Side-chain swaps in a minibinder against a SnoaL-like domain-containing protein

The target was a SnoaL-like domain-containing protein with the sequence: MTQRVELAAVLDRLAIDSLITDYAIAVDDGDWDGYRQLFAPDGRADYRSAGGIEGTGAEVADWLAQMLRMFAMRQHLIVNRRIRFDVRDQDVGDLARVQADYANPMRLADRHRPDGAEGTDGADAAESAAGSDAPADTAPDFECGGRYAFTAVRTRSGWQLRQVVVQEKWRRQHRPAPATRTGRPLS

The starting minibinder had the sequence: MLERIARKVAKVNREMGGNPPLDFLIDQIDSTDSEEEYEEYMKELIELFAYHAKYNKKIRERFEEILKE

In silico complex, binder last:
Amino acid sequence: MTQRVELAAVLDRLAIDSLITDYAIAVDDGDWDGYRQLFAPDGRADYRSAGGIEGTGAEVADWLAQMLRMFAMRQHLIVNRRIRFDVRDQDVGDLARVQADYANPMRLADRHRPDGAEGTDGADAAESAAGSDAPADTAPDFECGGRYAFTAVRTRSGWQLRQVVVQEKWRRQHRPAPATRTGRPLS
Amino acid sequence: MLERIARKVAKVNREMGGNPPLDFLIDQIDSTDSEEEYEEYMKELIELFAYHAKYNKKIRERFEEILKE
Repeated sequence: MTQRVELAAVLDRLAIDSLITDYAIAVDDGDWDGYRQLFAPDGRADYRSAGGIEGTGAEVADWLAQMLRMFAMRQHLIVNRRIRFDVRDQDVGDLARVQADYANPMRLADRHRPDGAEGTDGADAAESAAGSDAPADTAPDFECGGRYAFTAVRTRSGWQLRQVVVQEKWRRQHRPAPATRTGRPLS
Repeated sequence: MLERIARKVAKVNREMGGNPPLDFLIDQIDSTDSEEEYEEYMKELIELFAYHAKYNKKIRERFEEILKE
């Protein structure tokens, strides 16, 4: 292979890798305009495995903006990124698939966090747990993990997302303490 | 009427596998002993459900069906 062809391959991998990183940061920072711009015009995301929706980049951005408002902290850790090129003509229409693992801790905004939410009596539990005298609890209230399948396409604007599919493998959610008065549960 | 609609929202959310923001609101509603929080969280639950259903035909159709029950 010529040195020019090898350099082009490296640049493509770096561009696709940056696309995945920009995706994580856009969601974590609530940059929904940036999120939309990562998608090709016909790009779609499918979050149904994780309890979300399937839609265009714009539809999913609108949905995420509303649904994720209750989280003060969001973190998408997208790792183990394996890139495979399906079409490599060095032209518009080149295709790559990316498989990645992810972990996604999130913390509720203060208005949604129960007082003494760690499921313990503050006085008794604090004295039995050395770390419970720390500042206000900043730990995540929700965690999940699994796999992403991305399809990236080369457009006139560069590499963009054509498809994002999440395959959630696990989640952990802290449960609030039961109500102390006669409750009116929805469940 | 607010509570009755919220119960149907919670039922549809559970049937469809759960959605983390909706799951959290339901848990908060189920665990609060504050009447103000109870009402505010039910309103928020219904509002967020509307956004979720906006982009999910299965959820909309199921909710329309359950409204008739």

All structures and binding outcomes described here were computed, not measured.

The first design carried Y55W, and the binder's predicted hold on the target loosened sharply. Y55, in the binder's third helix, had rested against target I53, E59, D62 and W63 and hydrogen-bonded to D62. With tryptophan, the binder could not be placed reliably. The larger ring may have been unable to fit this site or reproduce the hydrogen bond, and the starting sequence remained the working design.

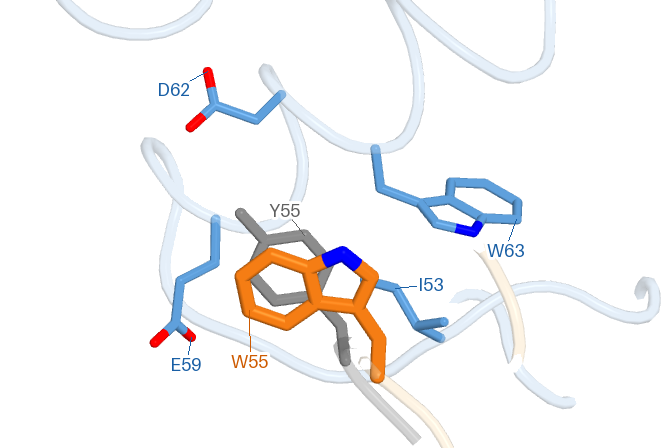
Y55W with target I53, E59, D62 and W63, showing the old side chain in gray, the new one in orange and target residues in blue. In every panel, a dashed line is a polar contact in that particular model; only those that persist from model to model count as bonds in the text.

For Q28Y+Y51P, the computed verdict was much worse binding. Q28 in helix 2 had hydrogen-bonded to the backbone and side chain of target H112, while Y51 in helix 3 had lain against target Q66. No dependable complex emerged. Proline tends to break helices, and tyrosine cannot mimic the glutamine amide, so either swap could have been responsible. Neither was kept.

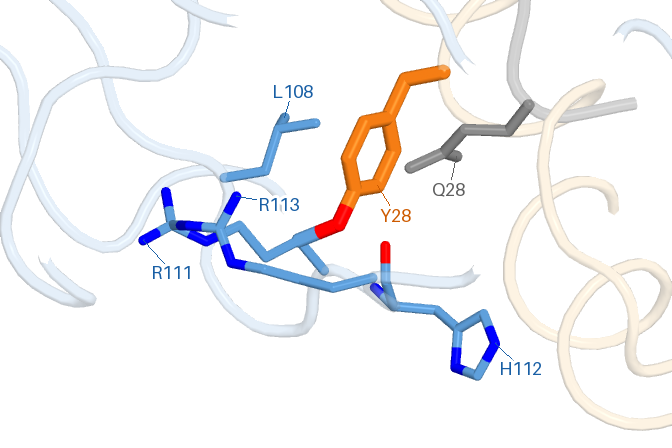
Q28Y with target L108, R111, H112 and R113.

With Y55H, predicted binding weakened greatly. The binder's position was again uncertain, and the swap was dropped. Histidine is aromatic but shorter and more polar than tyrosine, and probably could not both cover target I53 and W63 and reach D62. Alongside the tryptophan result, this suggested that an aromatic ring alone was insufficient.

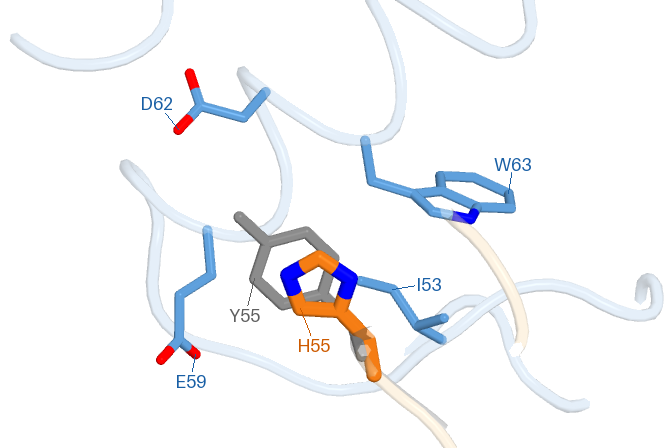
Y55H with target I53, E59, D62 and W63.

The D30Q+E35I variant lost much of its modelled binding strength against the working design. D30 in helix 2 had contacted target P185 and hydrogen-bonded to S187 and the L186 backbone. E35 in helix 3 had formed salt bridges with target R181 and R184. Removing both carboxylates plausibly released the target's arginine-rich tail, although there was no reliable structure to confirm this. The pair was discarded.

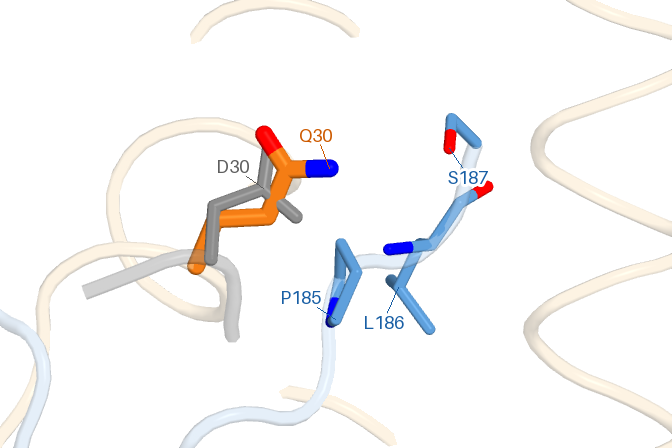
D30Q with target P185, L186 and S187.

The binder with G18R was predicted to outbind the working design, and replaced it. G18, in the loop after helix 1, had only grazed target G51, whereas R18 hydrogen-bonded through its own backbone to target R171. Elsewhere, binder E40 gained a salt bridge to target R111, and binder P20 lost contact with target R171. Since the new bond at position 18 used the backbone, part of the benefit may have come from steadying a flexible glycine loop.

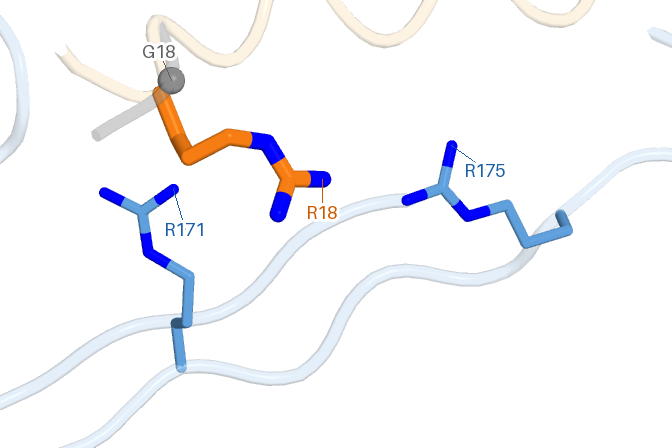
G18R with target R171 and R175.

Under K11E+R18G, the expected affinity fell steeply. K11 in helix 1 had no consistent target partner, while R18G reversed the swap that had brought the bond to target R171. The complex could not be modelled with confidence. The fall seemed greater than the earlier gain, so the charge reversal at position 11 may have contributed, but it was not tested alone. The working design kept K11 and R18.

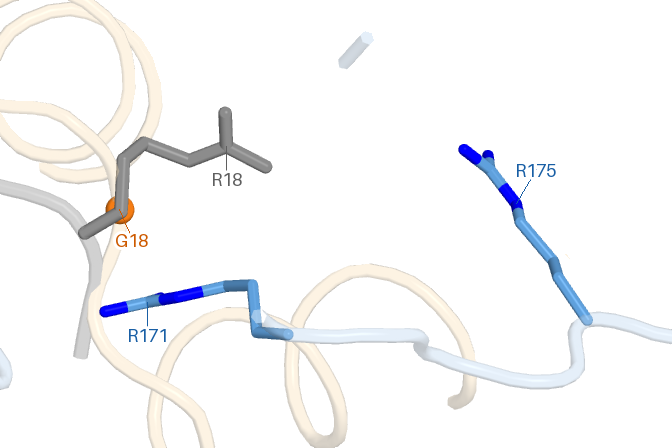
R18G with target R171 and R175.

When H52F was present, the binder's modelled hold loosened. H52 in helix 3 had nestled against target G52, W63 and M67 and hydrogen-bonded to W63. Phenylalanine contacted target G51, G52, I53 and W63, but gave up M67 and the hydrogen bond. The site appeared to prefer a ring with a polar nitrogen, and H52 was retained.

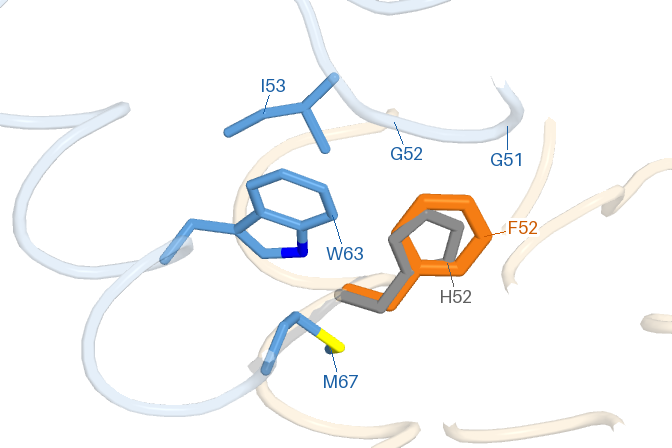
H52F with target G51, G52, I53, W63 and M67.

For P20S+E35K, the predicted verdict was roughly steady binding. At the start of helix 2, S20 preserved proline's contact with target F142 and added a hydrogen bond to target Q173. K35 lost the glutamate's salt bridge to target R184, which also parted from binder E3 and Y38 and met binder R7 instead, despite their like charges. Gains and losses may have cancelled, and the working design was unchanged. The tolerance of lysine here hinted that D30Q had been the costlier half of D30Q+E35I.

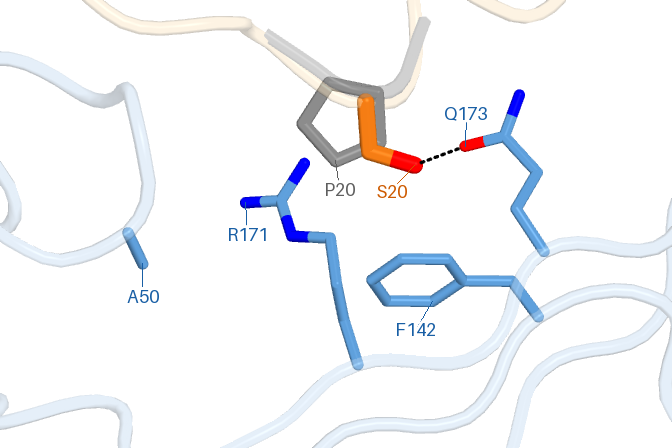
P20S with target A50, F142, R171 and Q173.

With D23Q+Y41F, computed binding improved, and both swaps joined G18R in the working design. Position 23 in helix 2 stayed peripheral, brushing target Q173 and R175 instead of R171 and Q173. In helix 3, Y41 had hydrogen-bonded to the backbone of target R111, whereas F41, lacking the hydroxyl, leaned on target H112. The backbone of binder P20 also gained a hydrogen bond to target Q173. Either the ring contact or an adjustment of helix 2 could have helped, so neither swap could be credited alone.

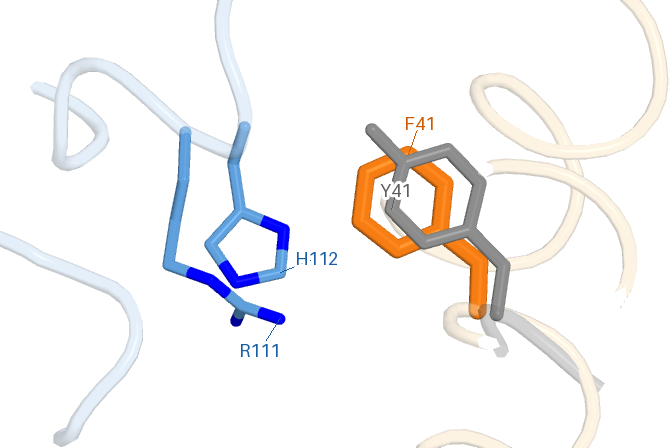
Y41F with target R111 and H112.

The M16F+Y51F variant kept about the predicted strength of the working design and was not adopted. M16 in helix 1 had made no lasting target contact, and F16 only skimmed target G51. F51 retained target Q66 and spread onto W63 and M67. This broader nonpolar contact may have been offset by the loss of polar links from binder P20 to target Q173 and from binder E35 and Y38 to target R184.

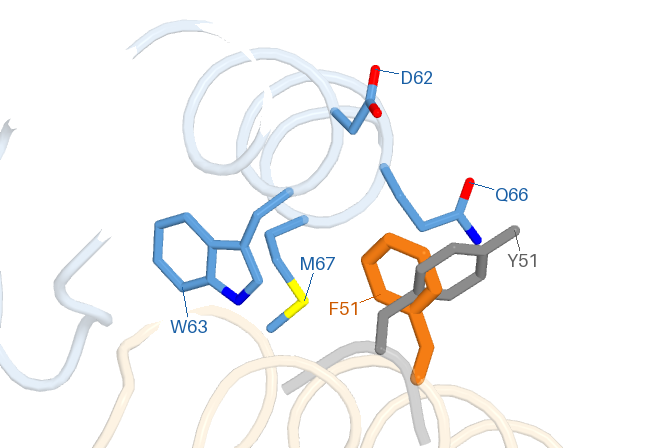
Y51F, from the paired swap, with target D62, W63, Q66 and M67.

The binder with Y51F alone underperformed the working design in predicted binding and was set aside. F51 touched target D62 and W63 as well as Q66, but binder K54 lost its salt bridge to D62 and binder Y55 its hydrogen bond to the same aspartate. The bond from binder P20 to target Q173 also disappeared. Tyrosine may therefore have supported the neighbouring polar contacts indirectly. By comparison, M16F seemed to have compensated in the preceding design, although its faint contact did not explain how.

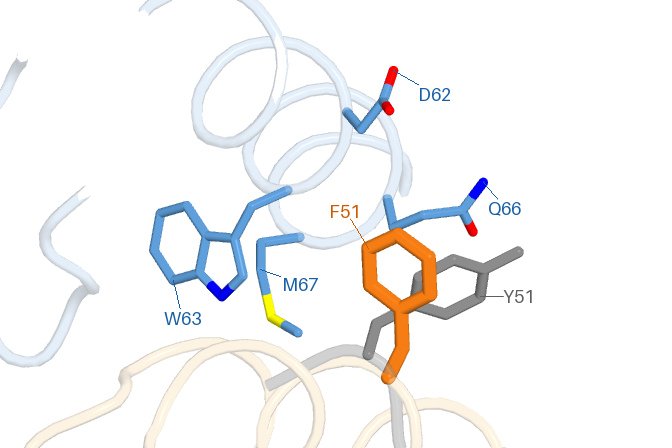
Y51F, as a single swap, with target D62, W63, Q66 and M67.

Under Q23N+F24I, the modelled affinity moved upward, and this became the working design. N23 remained marginal, near target R171 and Q173. In helix 2, F24 had sat against target F71, L108, D141, F142 and Q173, and I24 exchanged D141 for M70 while keeping the rest. Binder S31 gained contact with target P178, while binder L25 lost its packing against target M70 and binder P20 its bond to target Q173. The compact, branched isoleucine may have suited this largely hydrophobic patch better, but its effect was not separated from that of N23.

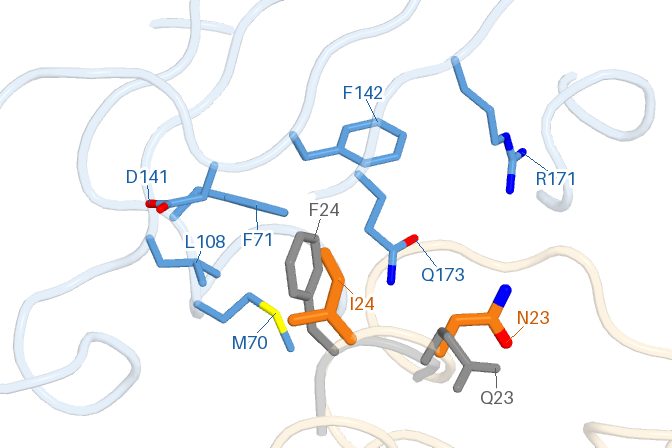
Q23N+F24I with target M70, F71, L108, D141, F142, R171 and Q173.

Once Y55L was introduced, the binder's predicted hold loosened markedly, so tyrosine stayed. Leucine still met target I53 and W63 but no longer reached E59 or D62, and binder K54 lost its salt bridge to D62 as well. Together with the tryptophan and histidine designs, this implied that the site favored tyrosine's particular combination of a flat ring and a hydroxyl at its tip.

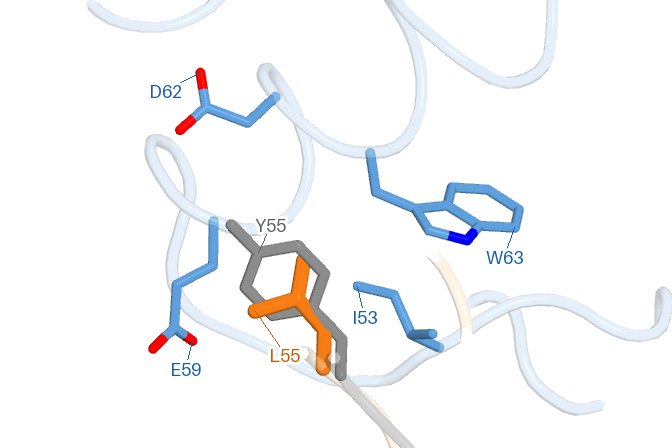
Y55L with target I53, E59, D62 and W63.

For R18F, the computed verdict was worse binding, and arginine was kept. In the working design, R18 by now formed a salt bridge with target E168 and a hydrogen bond to the backbone of target S49, despite lying near the positive target R171. F18 preserved the backbone bond to R171 and lay across target S49, A50 and G51, but lost the other polar links. Arginine's side chain thus appeared to offer something beyond the mere replacement of glycine.

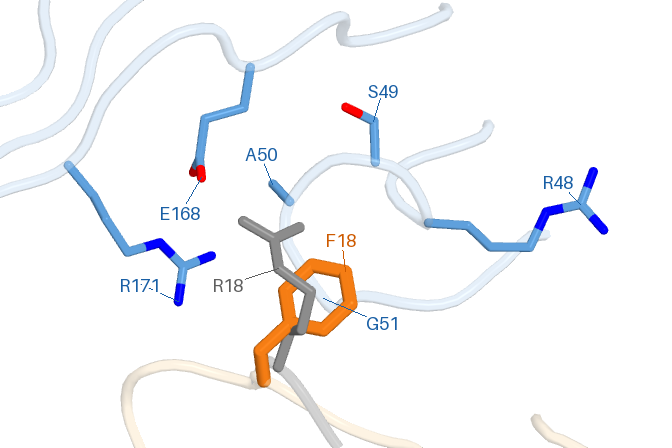
R18F with target R48, S49, A50, G51, E168 and R171.

With L25I+E44I, predicted binding weakened severely, and the pair was rejected. L25 in helix 2 had made only glancing contact with target M70 and H112, whereas E44 in helix 3 had formed a salt bridge with target R111 and a hydrogen bond with H112. The variant gave no trustworthy placement. Loss of the carboxylate was a plausible cause, though placing β-branched residues in both helices may also have destabilized the binder.

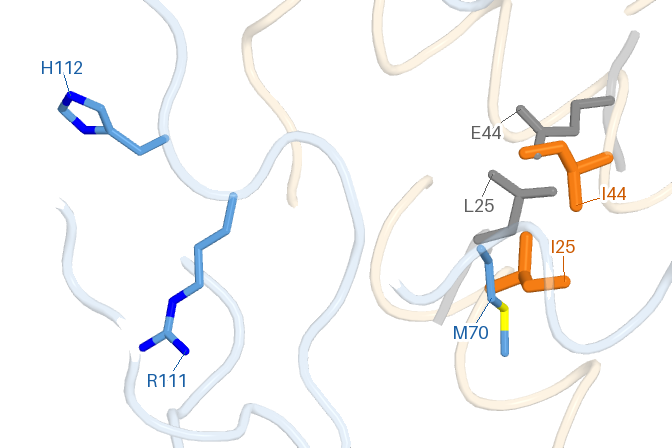
L25I+E44I with target M70, R111 and H112.

The best design overall was the one produced by Q23N+F24I, which differed from the start by G18R+D23N+F24I+Y41F. It was predicted to bind far better than the starting minibinder, through a confidently modelled interface.

Its sequence was: MLERIARKVAKVNREMGRNPPLNILIDQIDSTDSEEEYEEFMKELIELFAYHAKYNKKIRERFEEILKE

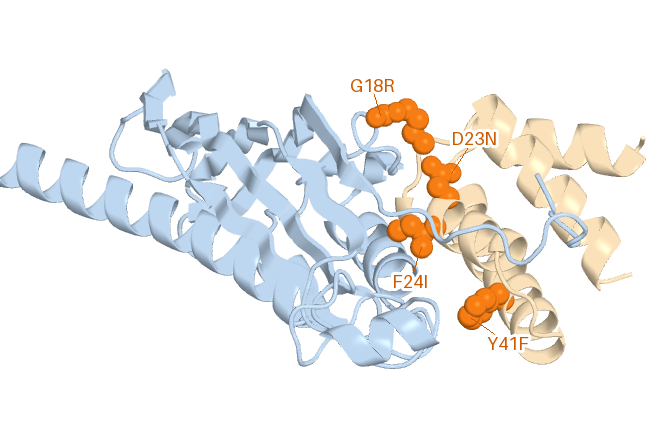
The whole final complex, with the target in pale blue, the binder in pale orange and the side chains that differ from the start as orange spheres.

Overall, the predictions favored a binder that covered the target's hydrophobic patches while keeping well-placed polar groups around them. In helix 3, this meant tyrosine at 55 and lysine at 54 for target D62, tyrosine beside them at 51, and histidine at 52 for target W63. In the loop, it meant arginine at 18 for target S49, E168 and R171. The best design also placed a compact hydrophobic residue at 24 against target M70, F71, L108 and F142, phenylalanine at 41 against target R111 and H112, and a neutral amide at 23, although these arrived only in paired swaps.

Paired swaps likewise suggested keeping binder Q28 and acidic E44 at the target's R111–H112 loop, and binder D30 at the target's tail, while binder positions 16, 20 and 35 appeared more tolerant. The predictions disfavored replacing Y55, putting proline within helix 3, and trading hydrogen-bonding or charged side chains at 18, 51 or 52 for phenylalanine, even where the new ring found additional surface to touch.